# Reading a minibinder interface on an SbsA Ig-like domain

The target is a bacterial SbsA Ig-like domain-containing protein, possibly just one domain of it: MKTIYYAIFMLTVLNLTACIENDTQPPQVIQTTPKNGSTDVDPSLTKISVTFNESMKDGNWSWAYTTKNQFPEMTGQPTYSNNFTKNTLPVKLEANKTYEIWINSQTQTNFKDQAGNTAIPFKWVFKTK

The starting binder is a 93-residue minibinder: MDELERLFLEILEDEEVEGTSFLKGLSSEEEALRKLREIYEEARRENPEARIVRRDGRWRVYYRKGDEVVVYELFPVGGLYMIFKAIRPIRPQ

Computed backbone of the complex, before any changes:
């Protein structure tokens, strides 16, 4: 009886160690709302979002820009949902305007997974009608 | 006004500023200002000319780091107080 318990315990400890060593992959954006490249976005949208391929660490975010005027006006702080995979930014959009947002940039790298790997920089462009 | 202050004022009006990262918002201005002062003290250790100022009703920290000017701003949004970071390369023009 005791020998079987030790074997099960050792297997579970090894599995945890292996999982920790396997999380070296940087997170990346897999979906945006509005979709990247969209040109007929409704300017009445009040929220925009990005979805990552894995759970992210909360508390710091890099919704970045290289041109200030192409970043939307914020109306609240970014928040995570869907087990920290989806980050949503409340916004006020203008009509007939092109937006360019970076989800991380070369200098602003605060989107990170639970292991601290920085998200691959992602250029997100959309235009409102 | 000195060179650092001039560069800072240019960031406030410049459309070609690289930003931004956010810290999670805080529910009180006093708490957010304490965090901004921590940022100032940390910046000052490597950048002794770092400044903390209040201008146009907003608290900011700014300093030169190599070929860049960094600005942190305490920013009220959505009932919270967030800290916003912007970076501008120094242009020799």
């Amino acid at each position: 009886m005791k020998t079987i318990y030790y074997a099960i315990f050792m297997l579970t400890v090894l599995n945890l160690t292996a999982c920790i060593e396997n999380d070296t992959q940087p997170p990346q954006v897999i979906q945006t709302t509005p979709k990247n490249g969209s040109t007929d976005v409704d300017p009445s949208l009040t929220k925009i979002s990005v979805t990552f391929n894995e759970s992210m660490k909360d508390g710091n975010w890099s919704w970045a820009y290289t041109t200030k005027n192409q970043f939307p006006e914020m109306t609240g702080q970014p928040t995570y949902s869907n087990n920290f995979t989806k980050n949503t930014l409340p916004v006020k959009l203008e009509a007939n305007k092109t937006y360019e947002i970076w989800i991380n940039s070369q200098t602003q790298t605060n989107f990170k997974d639970q292991a601290g790997n920085t998200a691959i920089p992602f250029k997100w462009v959309f235009k409102t009608k | 006004m000195d060179e650092l202050e001039r560069l800072f004022l240019e960031i406030l009006e410049d459309e070609e500023v690289e930003g931004t990262s956010f810290l999670k918002g805080l529910s009180s201005e006093e708490e957010a200002l304490r965090k901004l002062r921590e940022i100032y003290e940390e910046a000052r250790r490597e950048n002794p000319e770092a400044r903390i100022v209040r201008r146009d009703g907003r608290w900011r920290v700014y300093y030169r780091k190599g070929d860049e000017v960094v600005v942190y701003e305490l920013f009220p949004v959505g009932g919270l107080y967030m800290i916003f970071k912007a970076i501008r390369p120094i242009r020799p023009q």

The site consists mostly of target loops, spanning residues 59–78 and 105–110, with target K68 and N69 in a short helix. A long binder loop runs across it, from E15 to G25, while V77, L80 and M82 on strands 3 and 4 lie against the stretch from target M74 to Q77. Target residues are always labelled as such; all others belong to the binder.

Every structure and binding change here comes from computer modelling, with no laboratory measurement. Each mutant is built on the current lead, initially the starting binder, and compared with it.

## The binding loop and its scaffold

What does F22K+M82T+F84V do?

Prediction: Binding is predicted to be much weaker, and the mutant is dropped. In the lead, F22 nestles against target W61, W63 and M74, and M82 against target M74 and Q77; F84 has no stable contact. Stripping out these large hydrophobic side chains plausibly undermines the interface, but the mutant cannot be placed reliably and no single substitution can be blamed.

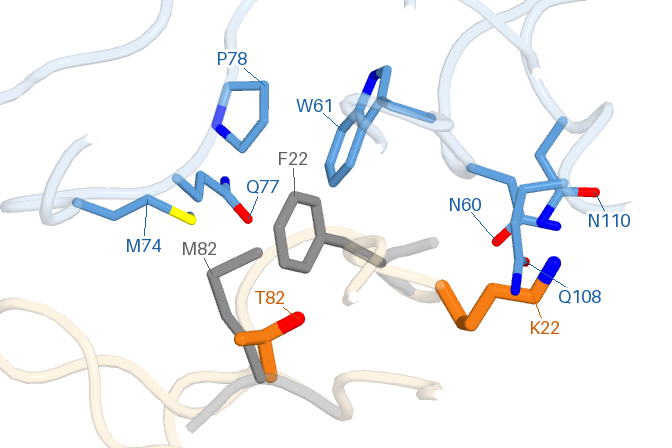
F22K and M82T, laid onto the earlier design's pose near target W61, M74 and Q77, with old side chains gray, new ones orange and target residues blue. Each close-up shows one of several predicted models, with close polar atoms joined by dashes; the description keeps to bonds found in a majority of the models.

How does N47Y fare?

Prediction: Predicted binding is unchanged, so the lead stays. Neither asparagine nor tyrosine at this loop position engages the target.

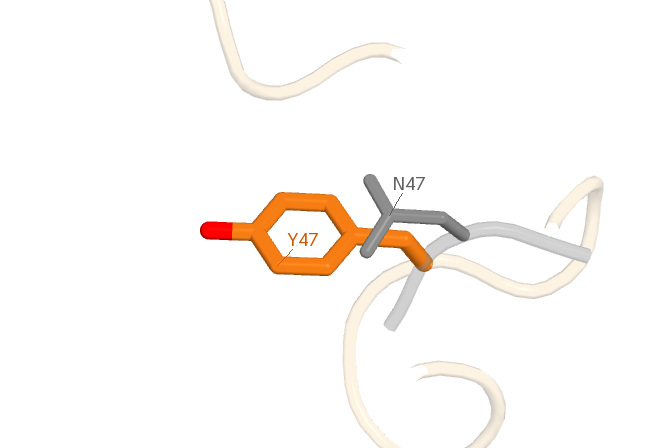
N47Y, with no target residue close enough to draw.

What about L12F+V17I+F84L?

Prediction: The mutant roughly matches the lead in silico and is not kept. F12 loses a glancing contact with target K68, while I17 settles against target Y65. L84 and F75 reach target M74 as V77 and M82 leave it, so the gains and losses may cancel.

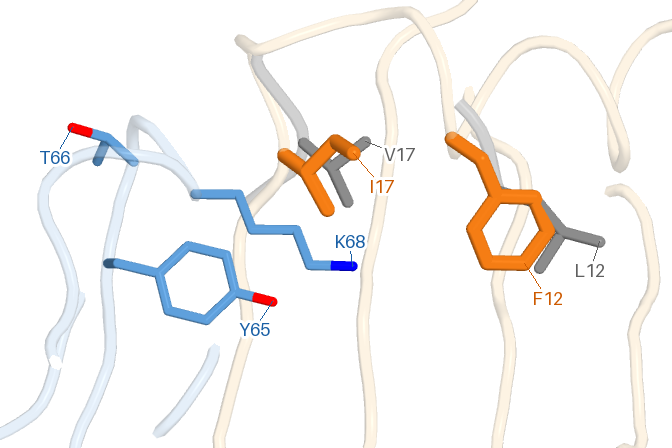
V17I and L12F near target Y65, T66 and K68.

## Helix 1 and the start of the loop

What follows from I11F+I87V+P89R?

Prediction: This mutant outperforms the lead in silico and replaces it. F11 gains a backbone hydrogen bond to target K68, and E16 gains a hydrogen bond to target T67. On strand 4, V87 only grazes target Q108 and R89 makes no lasting contact. The helix end may be better seated, though no substitution is tested separately.

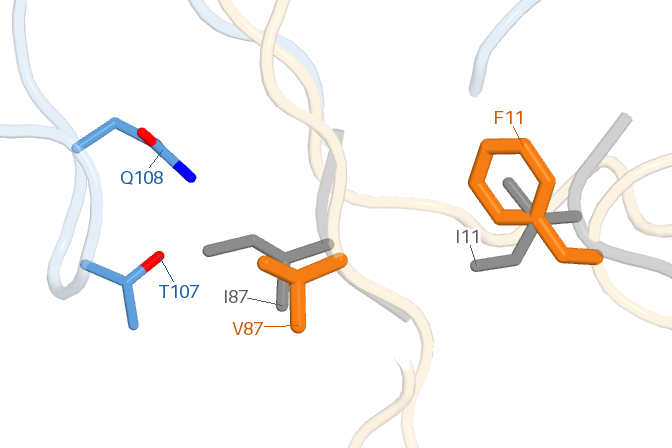
I87V and I11F, with target T107 and Q108.

How does L12M+E15M+G19R compare?

Prediction: Predicted binding is greatly reduced, and the lead stands. L12 only brushes target K68, but E15 hydrogen-bonds to the backbones of target K68 and N69, and G19 pairs backbone to backbone with target Y65. Arginine may not fit where glycine allows such a close approach, though the mutant has no dependable pose to confirm this.

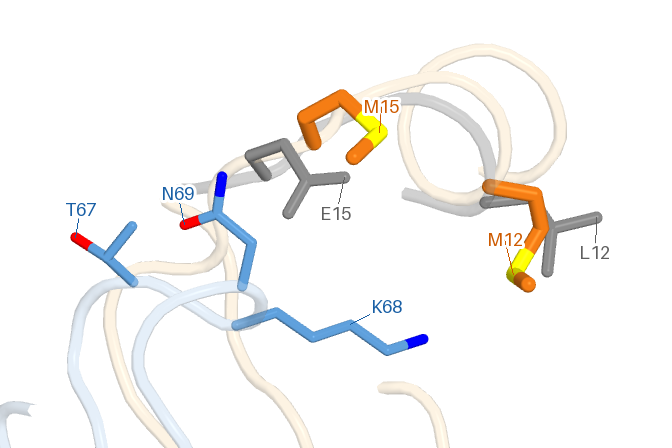
E15M and L12M beside target T67, K68 and N69.

And F11M+L12G+M82F?

Prediction: It underperforms in silico and is set aside. F82 retains methionine's contacts with target M74 and Q77. However, position 11, D14 and E15 lose their hydrogen bonds to target K68, while E13 takes over from E15 at target N69. This suggests a disturbed helix end, perhaps because glycine favors helices poorly.

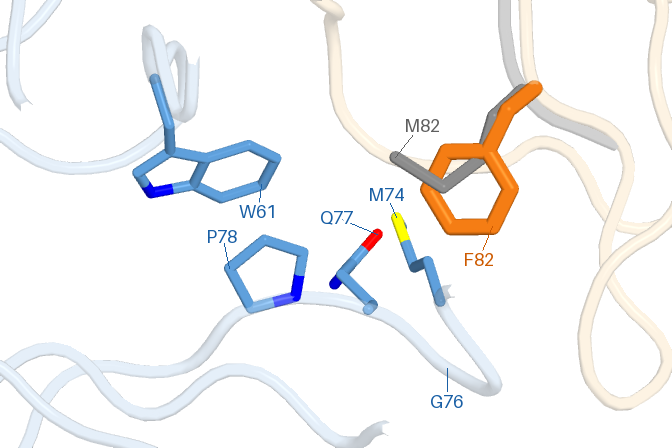
M82F near target W61, M74 and Q77.

## Around target W61, M74 and Y65

What happens with S21L+V77I+M82S?

Prediction: Predicted binding is weaker, so none of these is kept. L21 trades light contacts around target S62 for packing against target M74 and P78. I77 loses target T75, the short S82 reaches neither target M74 nor Q77, and F11 releases target K68. New contacts, including a salt bridge from K24 to target D58, apparently do not compensate.

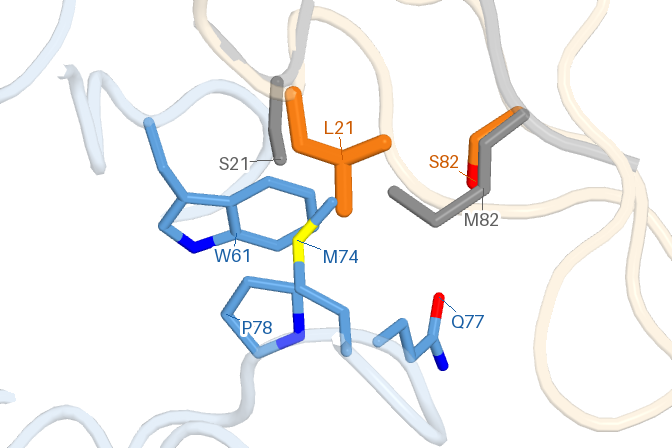
S21L and M82S near target W61, M74, Q77 and P78.

What does K24L do alone?

Prediction: The mutant falls far behind in silico and is discarded. Lysine lies along target G59 and W61, with a backbone hydrogen bond to the former. Leucine keeps only target W61, and E16 lets go of target T67. Lysine's length may suit this spot, as may its charge, with target D58 nearby.

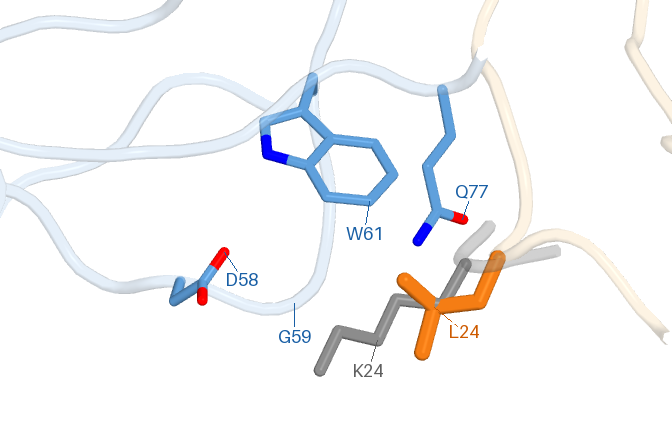
K24L among target D58, G59, W61 and Q77.

How does E18Y+F22L+V77T fare?

Prediction: Modelled binding is far weaker, and the lead is retained. Tyrosine replaces the carboxylate of E18, a hydrogen-bond partner of target S105 and T107. Threonine brings a hydroxyl to V77's contact with target M74–G76. F22 touches the target only lightly in this lead, and with no trustworthy mutant pose, the cause stays open.

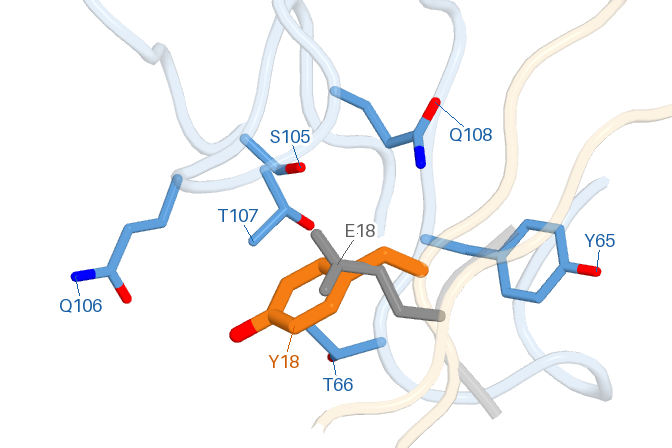
E18Y near target S105, Q106, T107 and Q108.

What about L23G?

Prediction: Predicted binding is improved, making this the current lead. Leucine merely skims target G59–W61, so little packing is sacrificed. S21 gains a hydrogen bond to target W61 and T20 meets target A64, suggesting that glycine lets the loop resettle. The hydrogen bonds from K24 to target G59 and E16 to target T67 disappear, so their loss alone probably does not explain the K24L result.

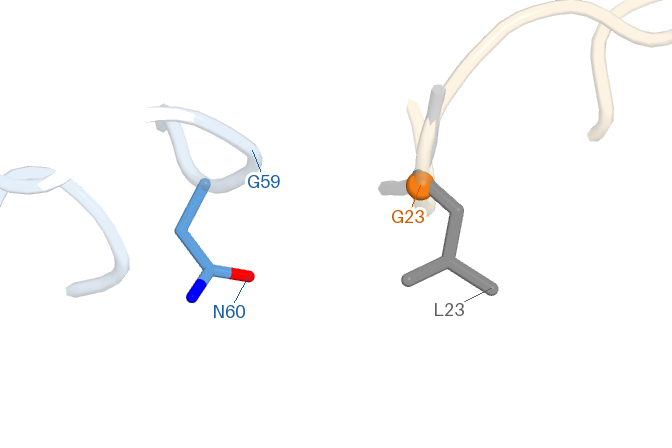
L23G beside target G59 and N60.

What is the effect of M82N?

Prediction: It underperforms the lead in silico and is not adopted. Methionine rests against target M74 and Q77, which the shorter, polar asparagine hardly reaches. S21 and K24 also lose contacts with target W61, so methionine may help support the neighboring loop.

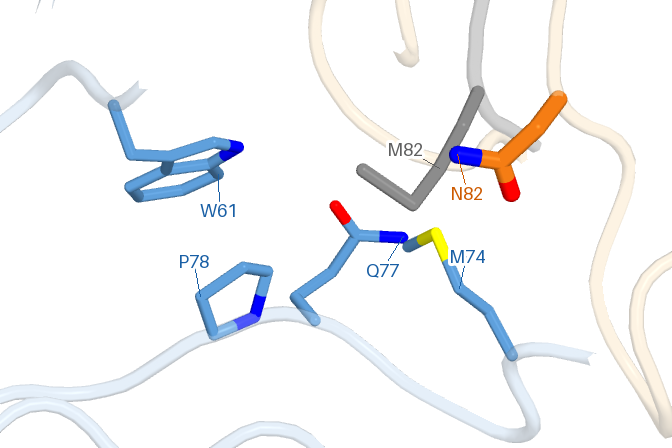
M82N near target W61, M74, Q77 and P78.

How does V17I+G19K+K24P compare?

Prediction: Predicted binding drops sharply, leaving the lead in place. No reliable pose emerges. V17 normally contacts target K68, and isoleucine appeared here in an earlier, neutral mutant. Suspicion therefore falls on crowding G19's backbone pairing with target Y65, or on replacing K24, which covers target G59 and W61, with rigid proline.

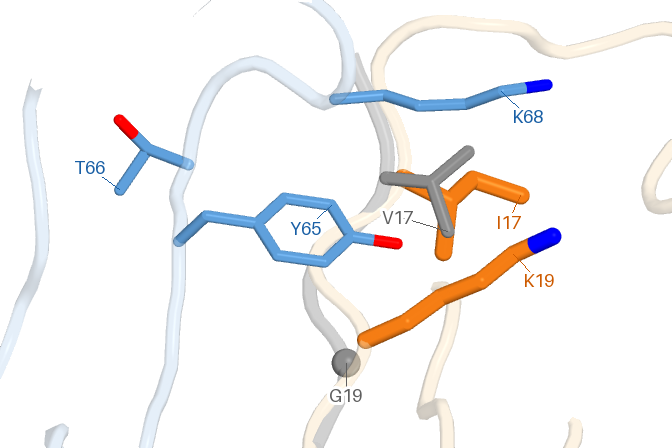
G19K and V17I near target Y65, T66 and K68.

## The middle of the loop and its flanks

What does T20K do?

Prediction: Predicted binding is much stronger, and T20K joins the lead. Threonine hydrogen-bonds to the backbone of target W63 and touches target A64 and Q108. Lysine instead stretches to target Y65, F71 and M74, where its long hydrocarbon stem probably suits the nonpolar surfaces. M82 gives up target M74, S21 switches from target W61 to S62, and L12 and E18 gain backbone hydrogen bonds to target K68 and Q108, respectively.

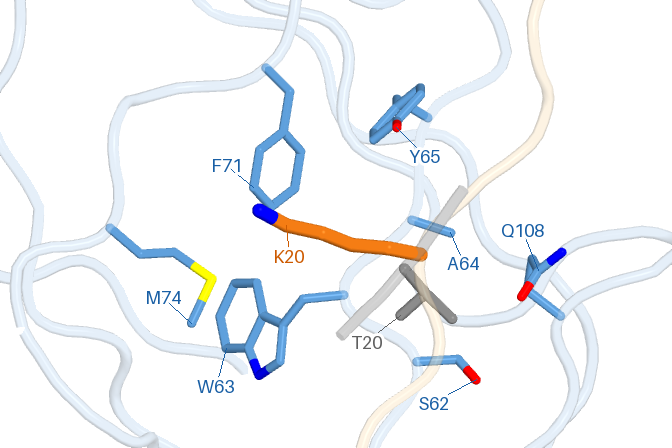
T20K among target W63, A64, Y65, F71 and M74.

And V87M?

Prediction: The mutant is level with the lead in silico, so valine stays. Both side chains lean on target T107. V17 gains a backbone pairing with target T66, while E18 loses its bond to the backbone of target T107.

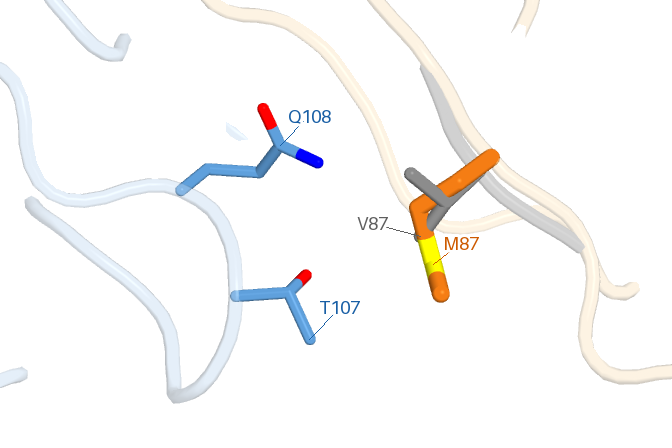
V87M beside target T107 and Q108.

What happens with V77R?

Prediction: It underperforms heavily in silico and is rejected. Valine sits against target M74, T75 and G76, where a long, charged arginine probably cannot be accommodated. The modelled pose is too uncertain to show how the fit changes.

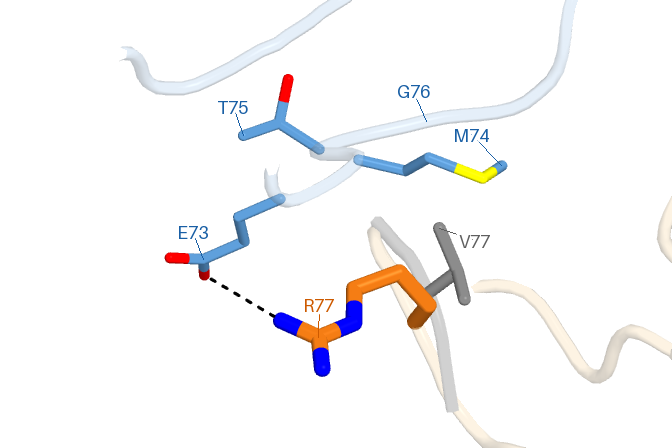
V77R near target E73, M74, T75 and G76.

What follows from F11D+E15H+S21L?

Prediction: Predicted binding is far weaker, and the lead holds. The substitutions alter F11 and E15, which bond to target K68, and remove the S21 hydroxyl from beside its hydrogen-bond partners, target S62 and Q108. Any of these could matter, since the mutant finds no convincing placement.

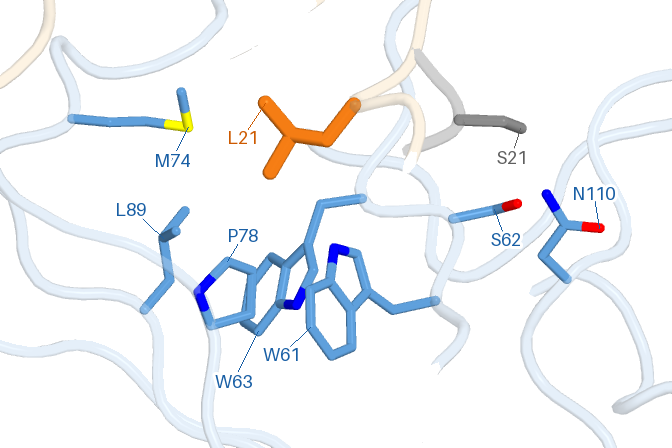
S21L near target W61, S62, W63 and M74.

How does K20V fare?

Prediction: Predicted binding is greatly reduced, so lysine remains. Valine leaves target Y65, F71 and M74 for target S62, A64 and Q108, close to where threonine sat. E18 also loses contacts with target T107 and Q108. Reach seems to matter here more than hydrophobicity alone.

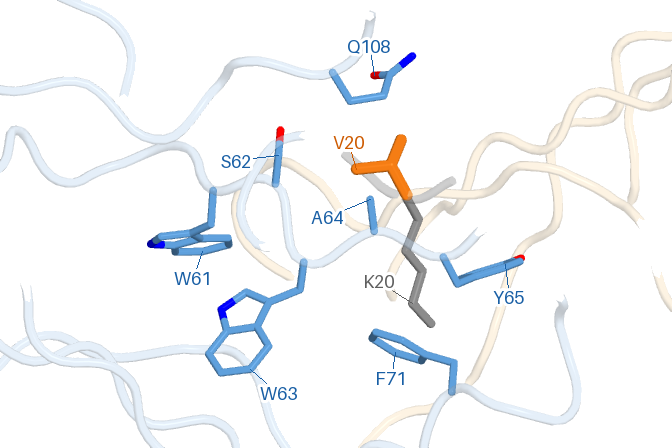
K20V among target S62, A64, Y65, F71 and Q108.

What about L12E+V17Q+F84Y?

Prediction: The mutant trails the lead by a wide margin in silico and is dropped. Q17 keeps valine's packing and adds hydrogen bonds to target Y65 and T66, and E12 keeps the backbone bond to target K68. Yet F11 and D14 lose that partner, Y84 loses phenylalanine's contact with target M74, and E18 no longer lies against target S105. Added hydrogen bonds need not mean stronger predicted binding.

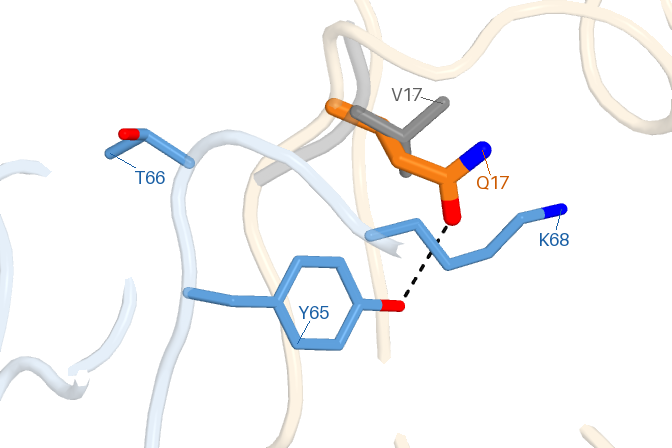
V17Q beside target Y65, T66 and K68.

## What this target wants

The best design carries I11F+T20K+L23G+I87V+P89R. It far outperforms the starting binder in silico, and its interface is predicted with confidence.

Final sequence: MDELERLFLEFLEDEEVEGKSFGKGLSSEEEALRKLREIYEEARRENPEARIVRRDGRWRVYYRKGDEVVVYELFPVGGLYMIFKAVRRIRPQ

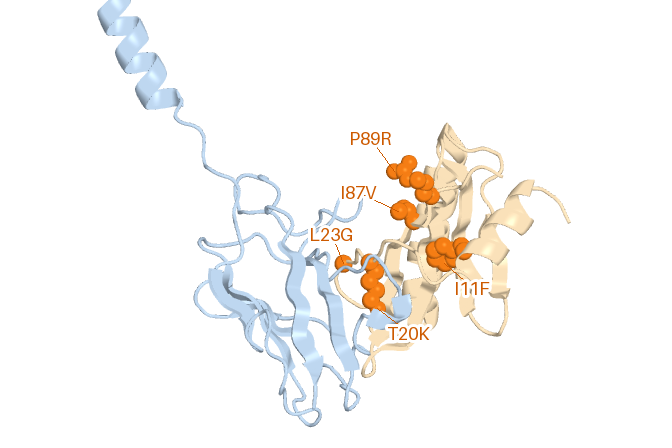
The final complex, with the target pale blue, the binder pale orange and side chains that differ from the start as orange spheres.

The predictions favor a loop whose backbone follows the target closely, pairing E15 with target K68, G19 with target Y65, F22 with target W61 and K24 with target G59. The end of helix 1 adds further backbone bonds to target K68.

Single substitutions give the clearest guidance. They favor a long lysine at 20 reaching target Y65, F71 and M74, glycine at 23, lysine at 24, compact valine at 77 and methionine at 82. Position 47 tolerates tyrosine, and 87 accepts valine or methionine.

Evidence from combined substitutions is less direct. It supports keeping glycine at 19, an aromatic ring at 22 against target W61, W63 and M74, and the polar E18 and S21 for hydrogen bonds around target S62 and S105–Q108.

The predictions argue against short branched side chains at 20, leucine at 24, arginine at 77 and small polar residues at 82. They also suggest caution with bulk at 19 and with changes that loosen the helix end from target K68.